Substitutions in a nanobody directed at an Hsp90 ATPase activator homologue

The target was an Actinomycetota protein, or one domain of it, annotated as containing an Activator of Hsp90 ATPase homologue 1/2-like C-terminal domain. Its site was formed largely by helices and loops, with aromatic residues lying between acidic and basic patches. All structures and effects on binding described here came from a prediction model, not from laboratory tests.

Target sequence: MDVTQPIRAKVTVPTDPERAFELFTNKMGTWWPVESYSRAVSEFEHEDVEVAELVFQARMGGSILERMTDGRVLPWAEVIAWQPPQRVVLSWRPHSLPEPPTELEVTFAARAGATSVELEHRGWERLSDEFRANLHEIYARGWPFTLRCFAEAGRDVASS

Starting nanobody sequence: EVQLQESGGGLVQAGGSLRLSCAASGRTSKRGVMGWFRQAPGKEREFVAEIYRRNNTTYYADSVKGRFTISRDNAKNTVYLQMNSLKPEDTAVYYCAAYGFFAIAGIYWGQGTQVTVSS

The two are predicted to dock like this:
């Protein structure tokens, strides 16, 4: 696979776009698989710390923040486009590597009683050769898994 | 401290089967992803299969899809790779890996187990 190509993933949730958007943003901490995808388990695995809270500051220029059990607060991303309930774009850099941010776009489109949620992770050409292939491979497998967690949460919301 | 101990490798005829095991101890039992990678002589290490702790989601390399099955036993902290319909091209050292990483390669590796498929 060309490791400069955007990664795309898609799910459908049985809710309207407003509820799907809120679930993805304001309620990210209720479904995001932090035990697999967090800074605590990737950068600080040798320390006795865990994710205490995941906060999405749902506004233009807001951050996605990971608060750890020792009180540290570390960013994942910054909102660089904010068009609720249809679209959010994030400058994505959930690490301390000396690499530029990539770009994550998420769109929410109404479909007969449901919402199609599409994710595109791009900007891989910006990364150095040292990290590009490994990170691309990680996210190519990780985004489908992560969106499945989101879709499960969306089904639970629809049935309550 | 993290330790991964592979077993089950060996010599098998083409078309045969093997089951690899990987027992995890220490902090690897808390990692959200465990998997198998392999390295043939003169080649780079390549992804084979992985399983997610959260919901047992599995992923496979295209070259092994339909022939290999990854599974786990949470009580024993052990991950298995059932390898069926083996081909000479599957000959490699197979490495167990435990990871739960986001953007930084924090992978714990086992020592490897040799799988040799003869024609």
């Amino acid at each position: 696979m060309d490791v400069t190509q955007p990664i795309r993933a898609k799910v459908t949730v049985p809710t309207d776009p407003e509820r799907a958007f809120e679930l993805f943003t304001n309620k990210m901490g209720t479904w995001w698989p932090v035990e697999s995808y967090s800074r605590a388990v990737s950068e600080f695995e040798h320390e006795d710390v865990e994710v205490a809270e995941l906060v999405f500051q749902a506004r233009m220029g807001g951050s996605i923040l990971e608060r750890m059990t020792d009180g540290r607060v570390l960013p994942w991303a910054e909102v660089i486009a904010w068009q609720p309930p249809q679209r959010v774009v994030l400058s994505w850099r959930p690490h301390s590597l000396p690499e530029p941010p990539t770009e994550l776009e998420v769109t929410f489109a109404a479909r007969a009683g449901a919402t199609s949620v599409e994710l595109e992770h791009r900007g891989w050409e910006r990364l150095s050769d040292e990290f590009r292939a490994n990170l691309h491979e990680i996210y190519a497998r990780g985004w489908p898994f992560t969106l499945r967690c989101f879709a499960e949460a969306g089904r639970d919301v629809a049935s309550s | 401290e993290v330790q991964l101990q592979e077993s089950g490798g060996g010599l098998v005829q083409a078309g045969g089967s093997l089951r690899l095991s990987c027992a995890a101890s220490g902090r690897t039992s808390k990692r959200g992803v465990m998997g198998w990678f392999r390295q043939a002589p003169g080649k780079e290490r390549e992804f084979v299969a992985e399983i997610y702790r959260r919901n047992n989601t599995t992923y496979y390399a295209d070259s092994v899809k339909g022939r290999f099955t990854i599974s786990r036993d949470n009580a024993k902290n052990t991950v298995y790779l059932q390898m069926n319909s083996l081909k000479p091209e599957d000959t490699a050292v197979y490495y167990c890996a435990a990871y739960g990483f986001f953007a930084i390669a924090g992978i714990y590796w086992g020592q490897g187990t040799q799988v040799t498929v003869s024609s």

Residues are numbered sequentially along each chain, not by an antibody scheme. Substituted residues belong to the binder, and the partners they touched belong to the target.

Trial 1. Tyr52Phe/Gly100Leu altered a CDR2 tyrosine that hydrogen-bonded to Tyr37 and lay against Ser36 and Phe145, and a CDR3 glycine that grazed Ser36, Val41 and Ser42. The predicted effect on binding, judged against the starting design, was a reduction. No reliable complex emerged; either the lost hydroxyl or leucine's bulk could have been responsible.

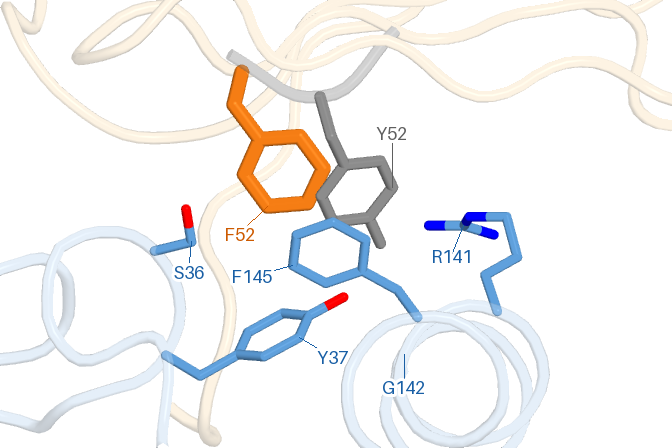
Tyr52Phe near target Tyr37 and Phe145, with the old side chain gray, the new one orange and target residues blue, as in all close-ups. Each close-up shows one of several predicted models, with close polar atoms joined by dashes; the text counts only contacts that most of the models share.

Trial 2. Tyr52Gln/Thr57Leu replaced the same tyrosine and a CDR2 threonine resting on Phe145. Introducing the pair decreased predicted affinity. The binder could not be placed with confidence, perhaps because glutamine lacks a ring to set against the target's aromatics, although Leu57 may have contributed.

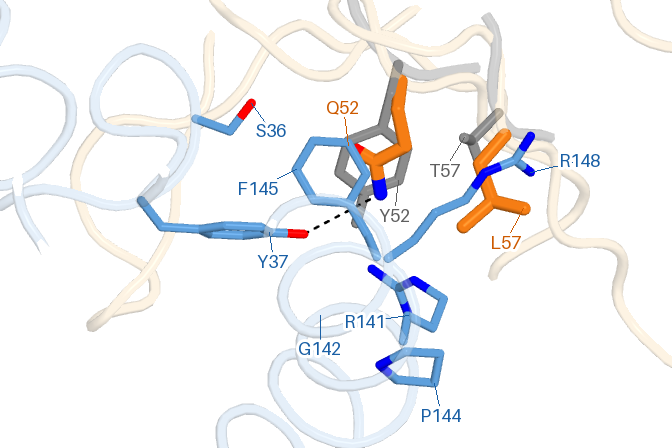
Tyr52Gln/Thr57Leu with target Tyr37, Phe145 and Arg148.

Trial 3. Ile104Val shortened a CDR3 residue touching Glu43, His95 and Leu97. In terms of modelled binding, it was neither a gain nor a loss, and the starting design was kept. Valine still met Leu97 and now reached Phe131, suggesting that either branched hydrocarbon would serve.

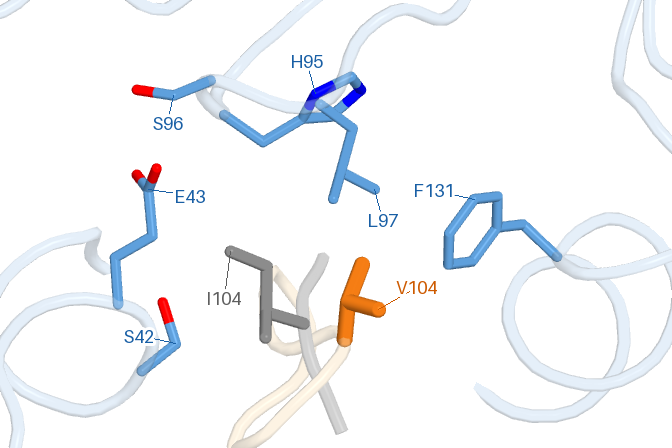
Ile104Val with target Glu43, His95, Leu97 and Phe131.

Trial 4. Phe101Gly/Phe102Leu removed neighbouring CDR3 rings. Phe101 touched Ile138 and made a backbone hydrogen bond with Ser36, while Phe102 occupied a pocket whose lining included Tyr37, Ser38, Trp76, Trp92 and Pro94. Predicted engagement of the target intensified, and this became the best design so far. Gly101 kept the Ser36 bond, Leu102 stayed in the pocket with its backbone still bonded to Tyr139, and binder Lys30 gained contacts with Glu45 and Glu47. A slimmer loop may have seated more easily, though neither substitution was tested alone here.

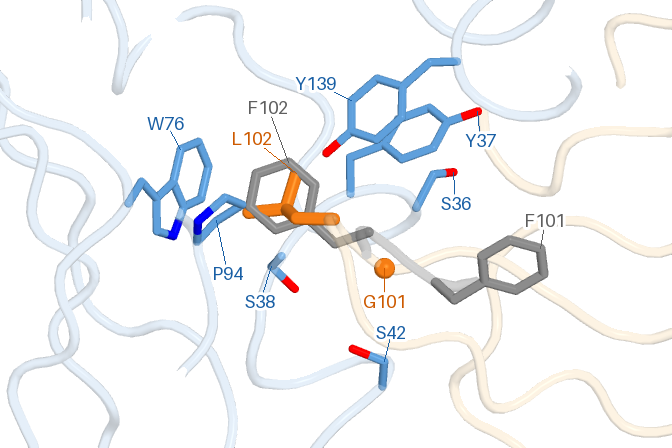
Phe101Gly/Phe102Leu with target Ser36, Tyr37, Trp76 and Tyr139.

Trial 5. Val33Leu/Leu102Tyr enlarged a CDR1 valine that brushed Tyr37 and the leucine in the Trp76 pocket. The computed effect on binding, against the best design so far, was a large reduction. No dependable arrangement was found. Tyrosine may have been too large and polar for the pocket, or Leu33 may have crowded the target's Tyr37.

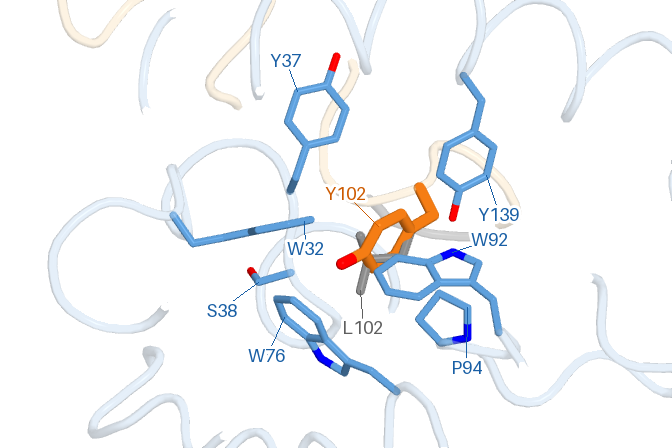
Leu102Tyr with target Trp76, Trp92 and Pro94.

Trial 6. Tyr52Met/Arg54Tyr changed the tyrosine beside Tyr37 and Phe145, and a CDR2 arginine that formed a salt bridge with Glu35 and bonded to the Trp31 backbone. Introducing them sharply decreased predicted affinity, leaving the binder's position uncertain. Methionine could not reproduce the hydroxyl's bond, nor tyrosine the salt bridge, and either loss might have mattered.

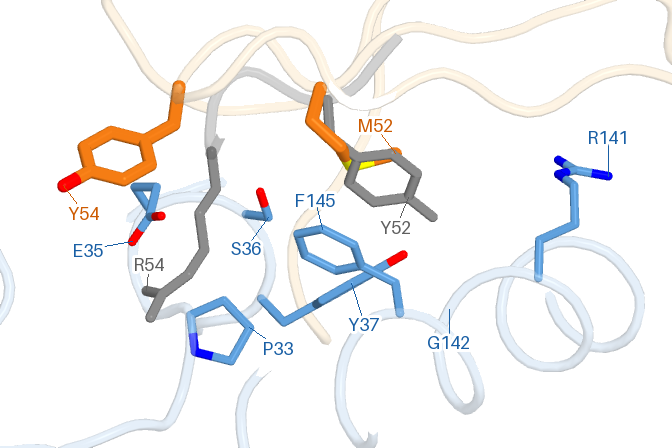
Tyr52Met/Arg54Tyr laid onto the earlier design's pose, with target Glu35, Tyr37 and Phe145.

Trial 7. Ala103Gly/Ile104Val trimmed CDR3 where alanine met Pro94 and His95 and isoleucine met Glu43 and Leu97. In predicted binding, this was an improvement, and both were carried forward. Gly103 only skimmed Phe131 and Leu135, while Val104 kept isoleucine's partners and added His95. Binder Leu102 lost its Tyr139 bond, but in CDR1 Thr28 and Lys30 gained bonds to His46 and Ala40, respectively. Since valine alone had been neutral earlier, glycine's flexibility was a plausible but unproven cause.

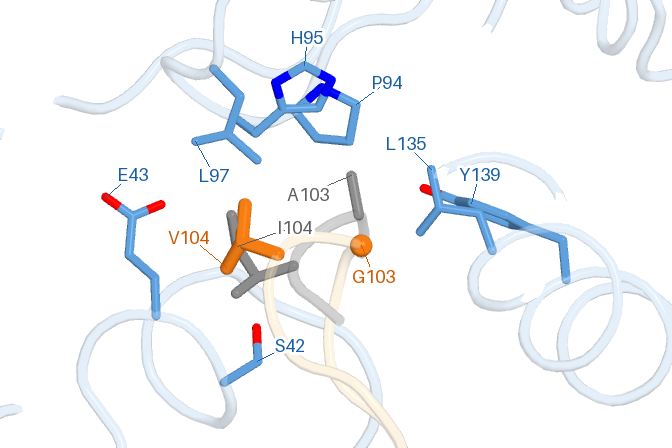
Ala103Gly/Ile104Val with target Glu43, Pro94, His95 and Leu97.

Trial 8. Asn55His/Thr57Ser/Gly100Asn altered a CDR2 asparagine without a steady partner, the threonine on Phe145, and the glycine near Ser36, Tyr37 and Ser42. Modelled engagement waned greatly. No credible complex was obtained, and the sparse earlier contacts did not explain why.

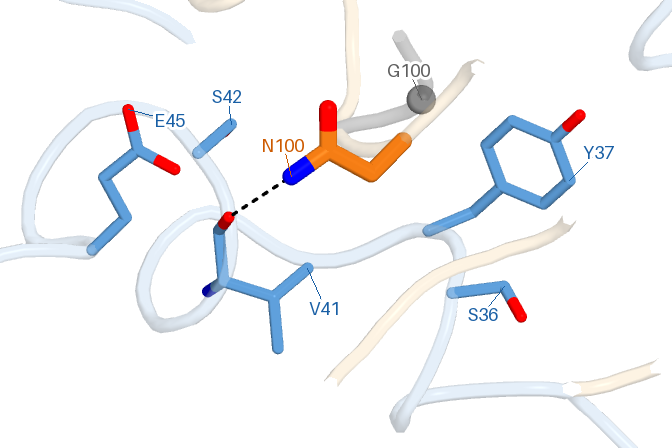
Gly100Asn with target Val41, Ser42 and Glu45.

Trial 9. Leu102Phe restored the original ring where leucine filled the Trp76 pocket and made backbone hydrogen bonds with Ser38 and Ser42. Its predicted effect on binding was a reduction. Phenylalanine kept the pocket contacts and added Arg39, but those bonds disappeared, as did several from CDR1. This isolated change suggested that the larger ring disturbed the seating of the loops.

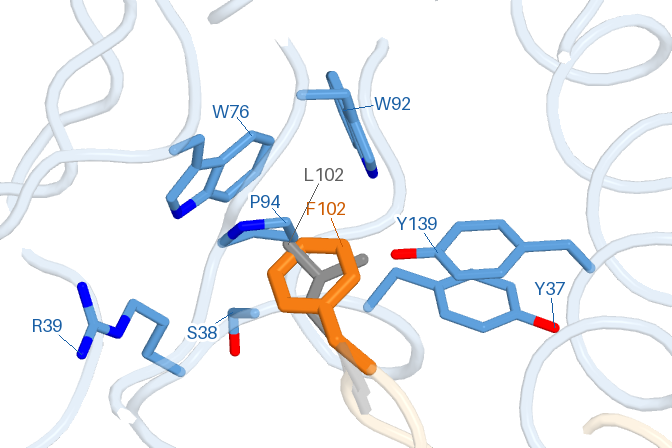
Leu102Phe with target Ser38, Arg39 and Trp76.

Trial 10. Lys30Arg/Asn55His/Gly100Asn repeated substitutions at the loosely engaged positions 55 and 100, and replaced a CDR1 lysine bonded to the backbones of Ala40, Phe44, Glu47 and Val49. Introducing them greatly decreased predicted affinity, and no trustworthy pose resulted. His55 and Asn100, shared with trial 8, both fell under suspicion.

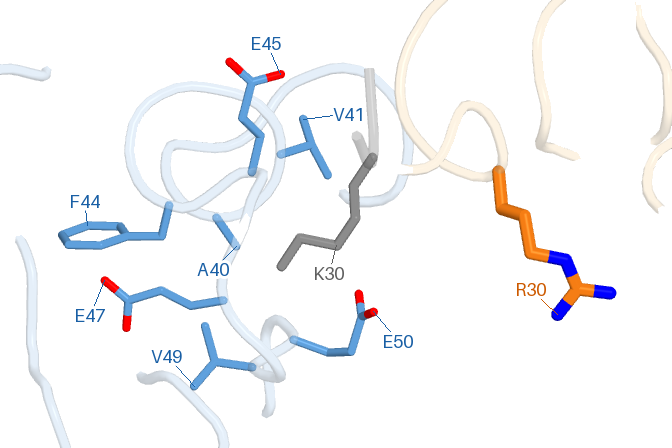
Lys30Arg laid onto the earlier design's pose, with target Ala40, Phe44, Glu47 and Val49.

Trial 11. Lys30Arg/Thr57Ser changed that same lysine and the threonine against Phe145. In computed binding, it was a step backward. Serine preserved the Phe145 contact, whereas arginine kept the bonds to Ala40 and Val49 but lost those to Phe44 and Glu47, and neighbouring CDR1 contacts also lapsed. The broad guanidinium group possibly fitted these backbone carbonyls less well than lysine's compact amine.

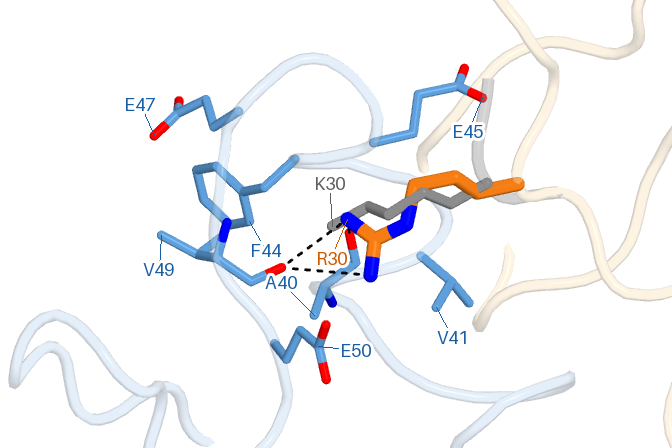
Lys30Arg with target Ala40, Phe44, Glu45 and Val49.

Trial 12. Thr57Ser/Gly100Asn/Gly106Asn changed the threonine on Phe145, the glycine skirting Ser42, and a CDR3 glycine with no lasting contact. Predicted engagement intensified, and all were retained. Ser57 stayed on Phe145. Both asparagines hydrogen-bonded to Glu45, while Asn100 also bonded to the Val41 backbone and Asn106 to that of Ser42. These amides plausibly satisfied polar groups that glycine could not reach, although CDR1 lost some bonds and gained another. In hindsight, His55 became the likelier liability in trials 8 and 10.

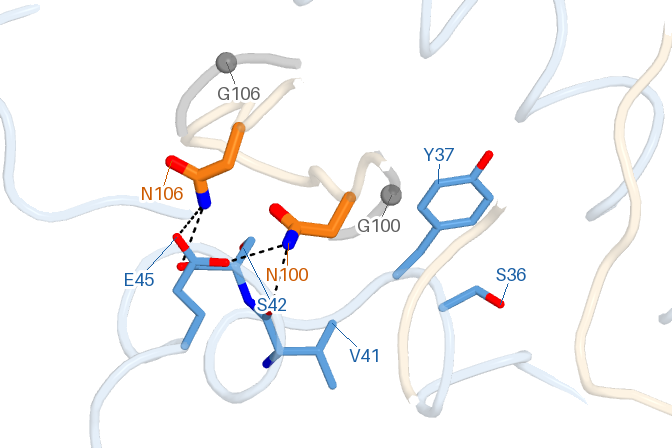
Gly100Asn/Gly106Asn with target Val41, Ser42 and Glu45.

Trial 13. Tyr52Asn replaced only the tyrosine that bonded to Tyr37 and lay against Phe145. The predicted effect on binding was a large reduction. Asparagine bonded instead to Ser36 and the Glu35 backbone, while binder Glu50 lost its packing with Arg141 and binder Arg54 its bond to Trp31. The tyrosine had apparently held CDR2 in place, which a short polar side chain could not do.

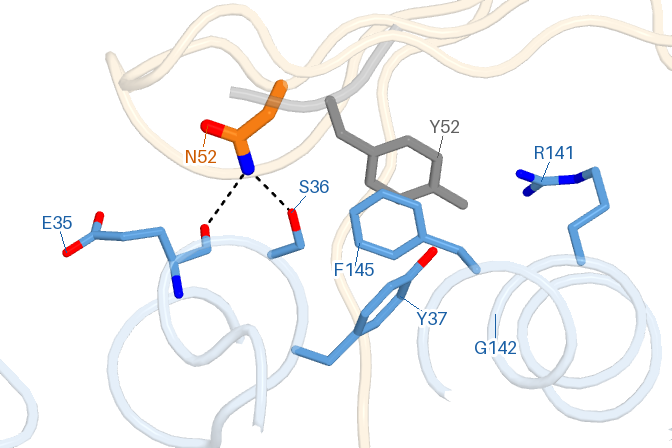
Tyr52Asn with target Glu35, Ser36, Tyr37 and Phe145.

Trial 14. Leu102Ile/Val104Ile altered the pocket leucine, again bonded to Tyr139, and the valine beside Glu43. Introducing them left predicted affinity essentially unchanged, and neither was adopted. Ile102 added contacts with Arg39 and Trp92, and Ile104 with His95 and Leu97. Both positions seemed to tolerate similar aliphatic shapes without profiting from the extra contact.

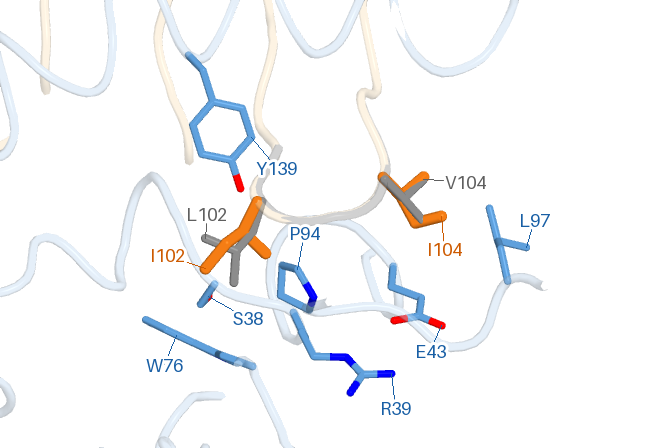
Leu102Ile/Val104Ile with target Arg39, Glu43, Trp76 and Leu97.

Trial 15. Tyr59Asn removed a CDR2 ring lying against Arg141. In predicted binding, it was an improvement on the best design so far and was kept. Asparagine scarcely reached Arg141, but binder Ser57 gained a hydrogen bond to Arg148, and binder Arg31 one to the Val49 backbone. The smaller residue may have let the binder settle differently; its own contacts did not explain the gain.

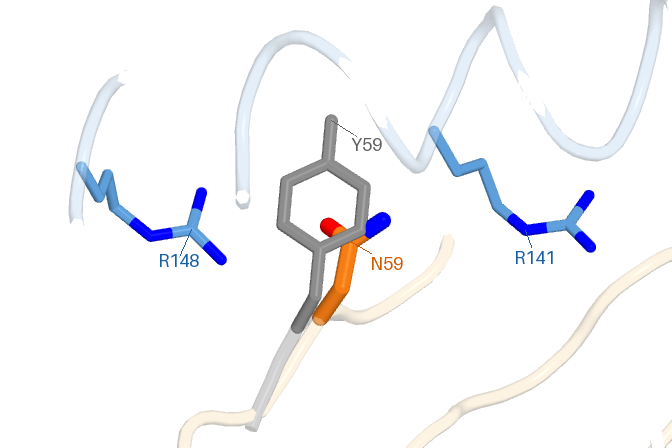
Tyr59Asn with target Arg141 and Arg148.

This last variant was the best overall, with a confidently modelled interface and predicted binding far better than the start's. It carried Thr57Ser/Tyr59Asn/Gly100Asn/Phe101Gly/Phe102Leu/Ala103Gly/Ile104Val/Gly106Asn.

Final sequence: EVQLQESGGGLVQAGGSLRLSCAASGRTSKRGVMGWFRQAPGKEREFVAEIYRRNNSTNYADSVKGRFTISRDNAKNTVYLQMNSLKPEDTAVYYCAAYNGLGVANIYWGQGTQVTVSS

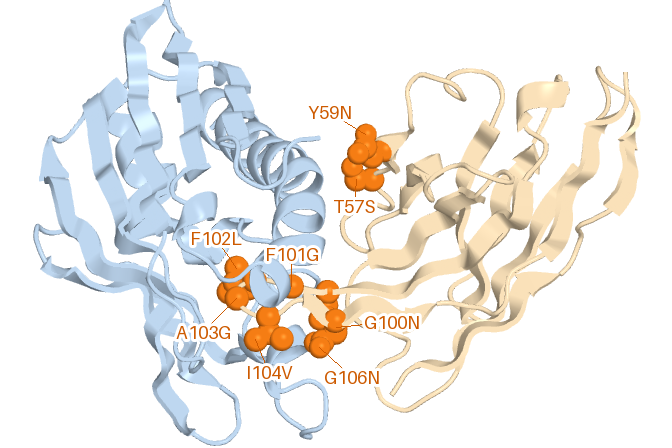
The final complex, with the target pale blue, the binder pale orange and side chains differing from the start as orange spheres.

The predictions favored a CDR2 built around Tyr52, set against the target's Tyr37 and Phe145; every variant lacking it fared worse. Binder Arg54 and Glu50 supplied complementary charges for target Glu35 and Arg141, though neither was tested alone, and asparagine was preferred to tyrosine at 59. In CDR3, the favored designs placed a branched aliphatic residue at 102 in the Trp76 pocket, glycines at 101 and 103, valine or isoleucine at 104, and asparagines at 100 and 106 facing the target's Glu45. CDR1 arginines 27 and 31 bonded to the target's backbone in and around its acidic loop. The predictions argued against an aromatic ring at binder position 102 and, less certainly because they were never isolated, against histidine at 55 and arginine at 30.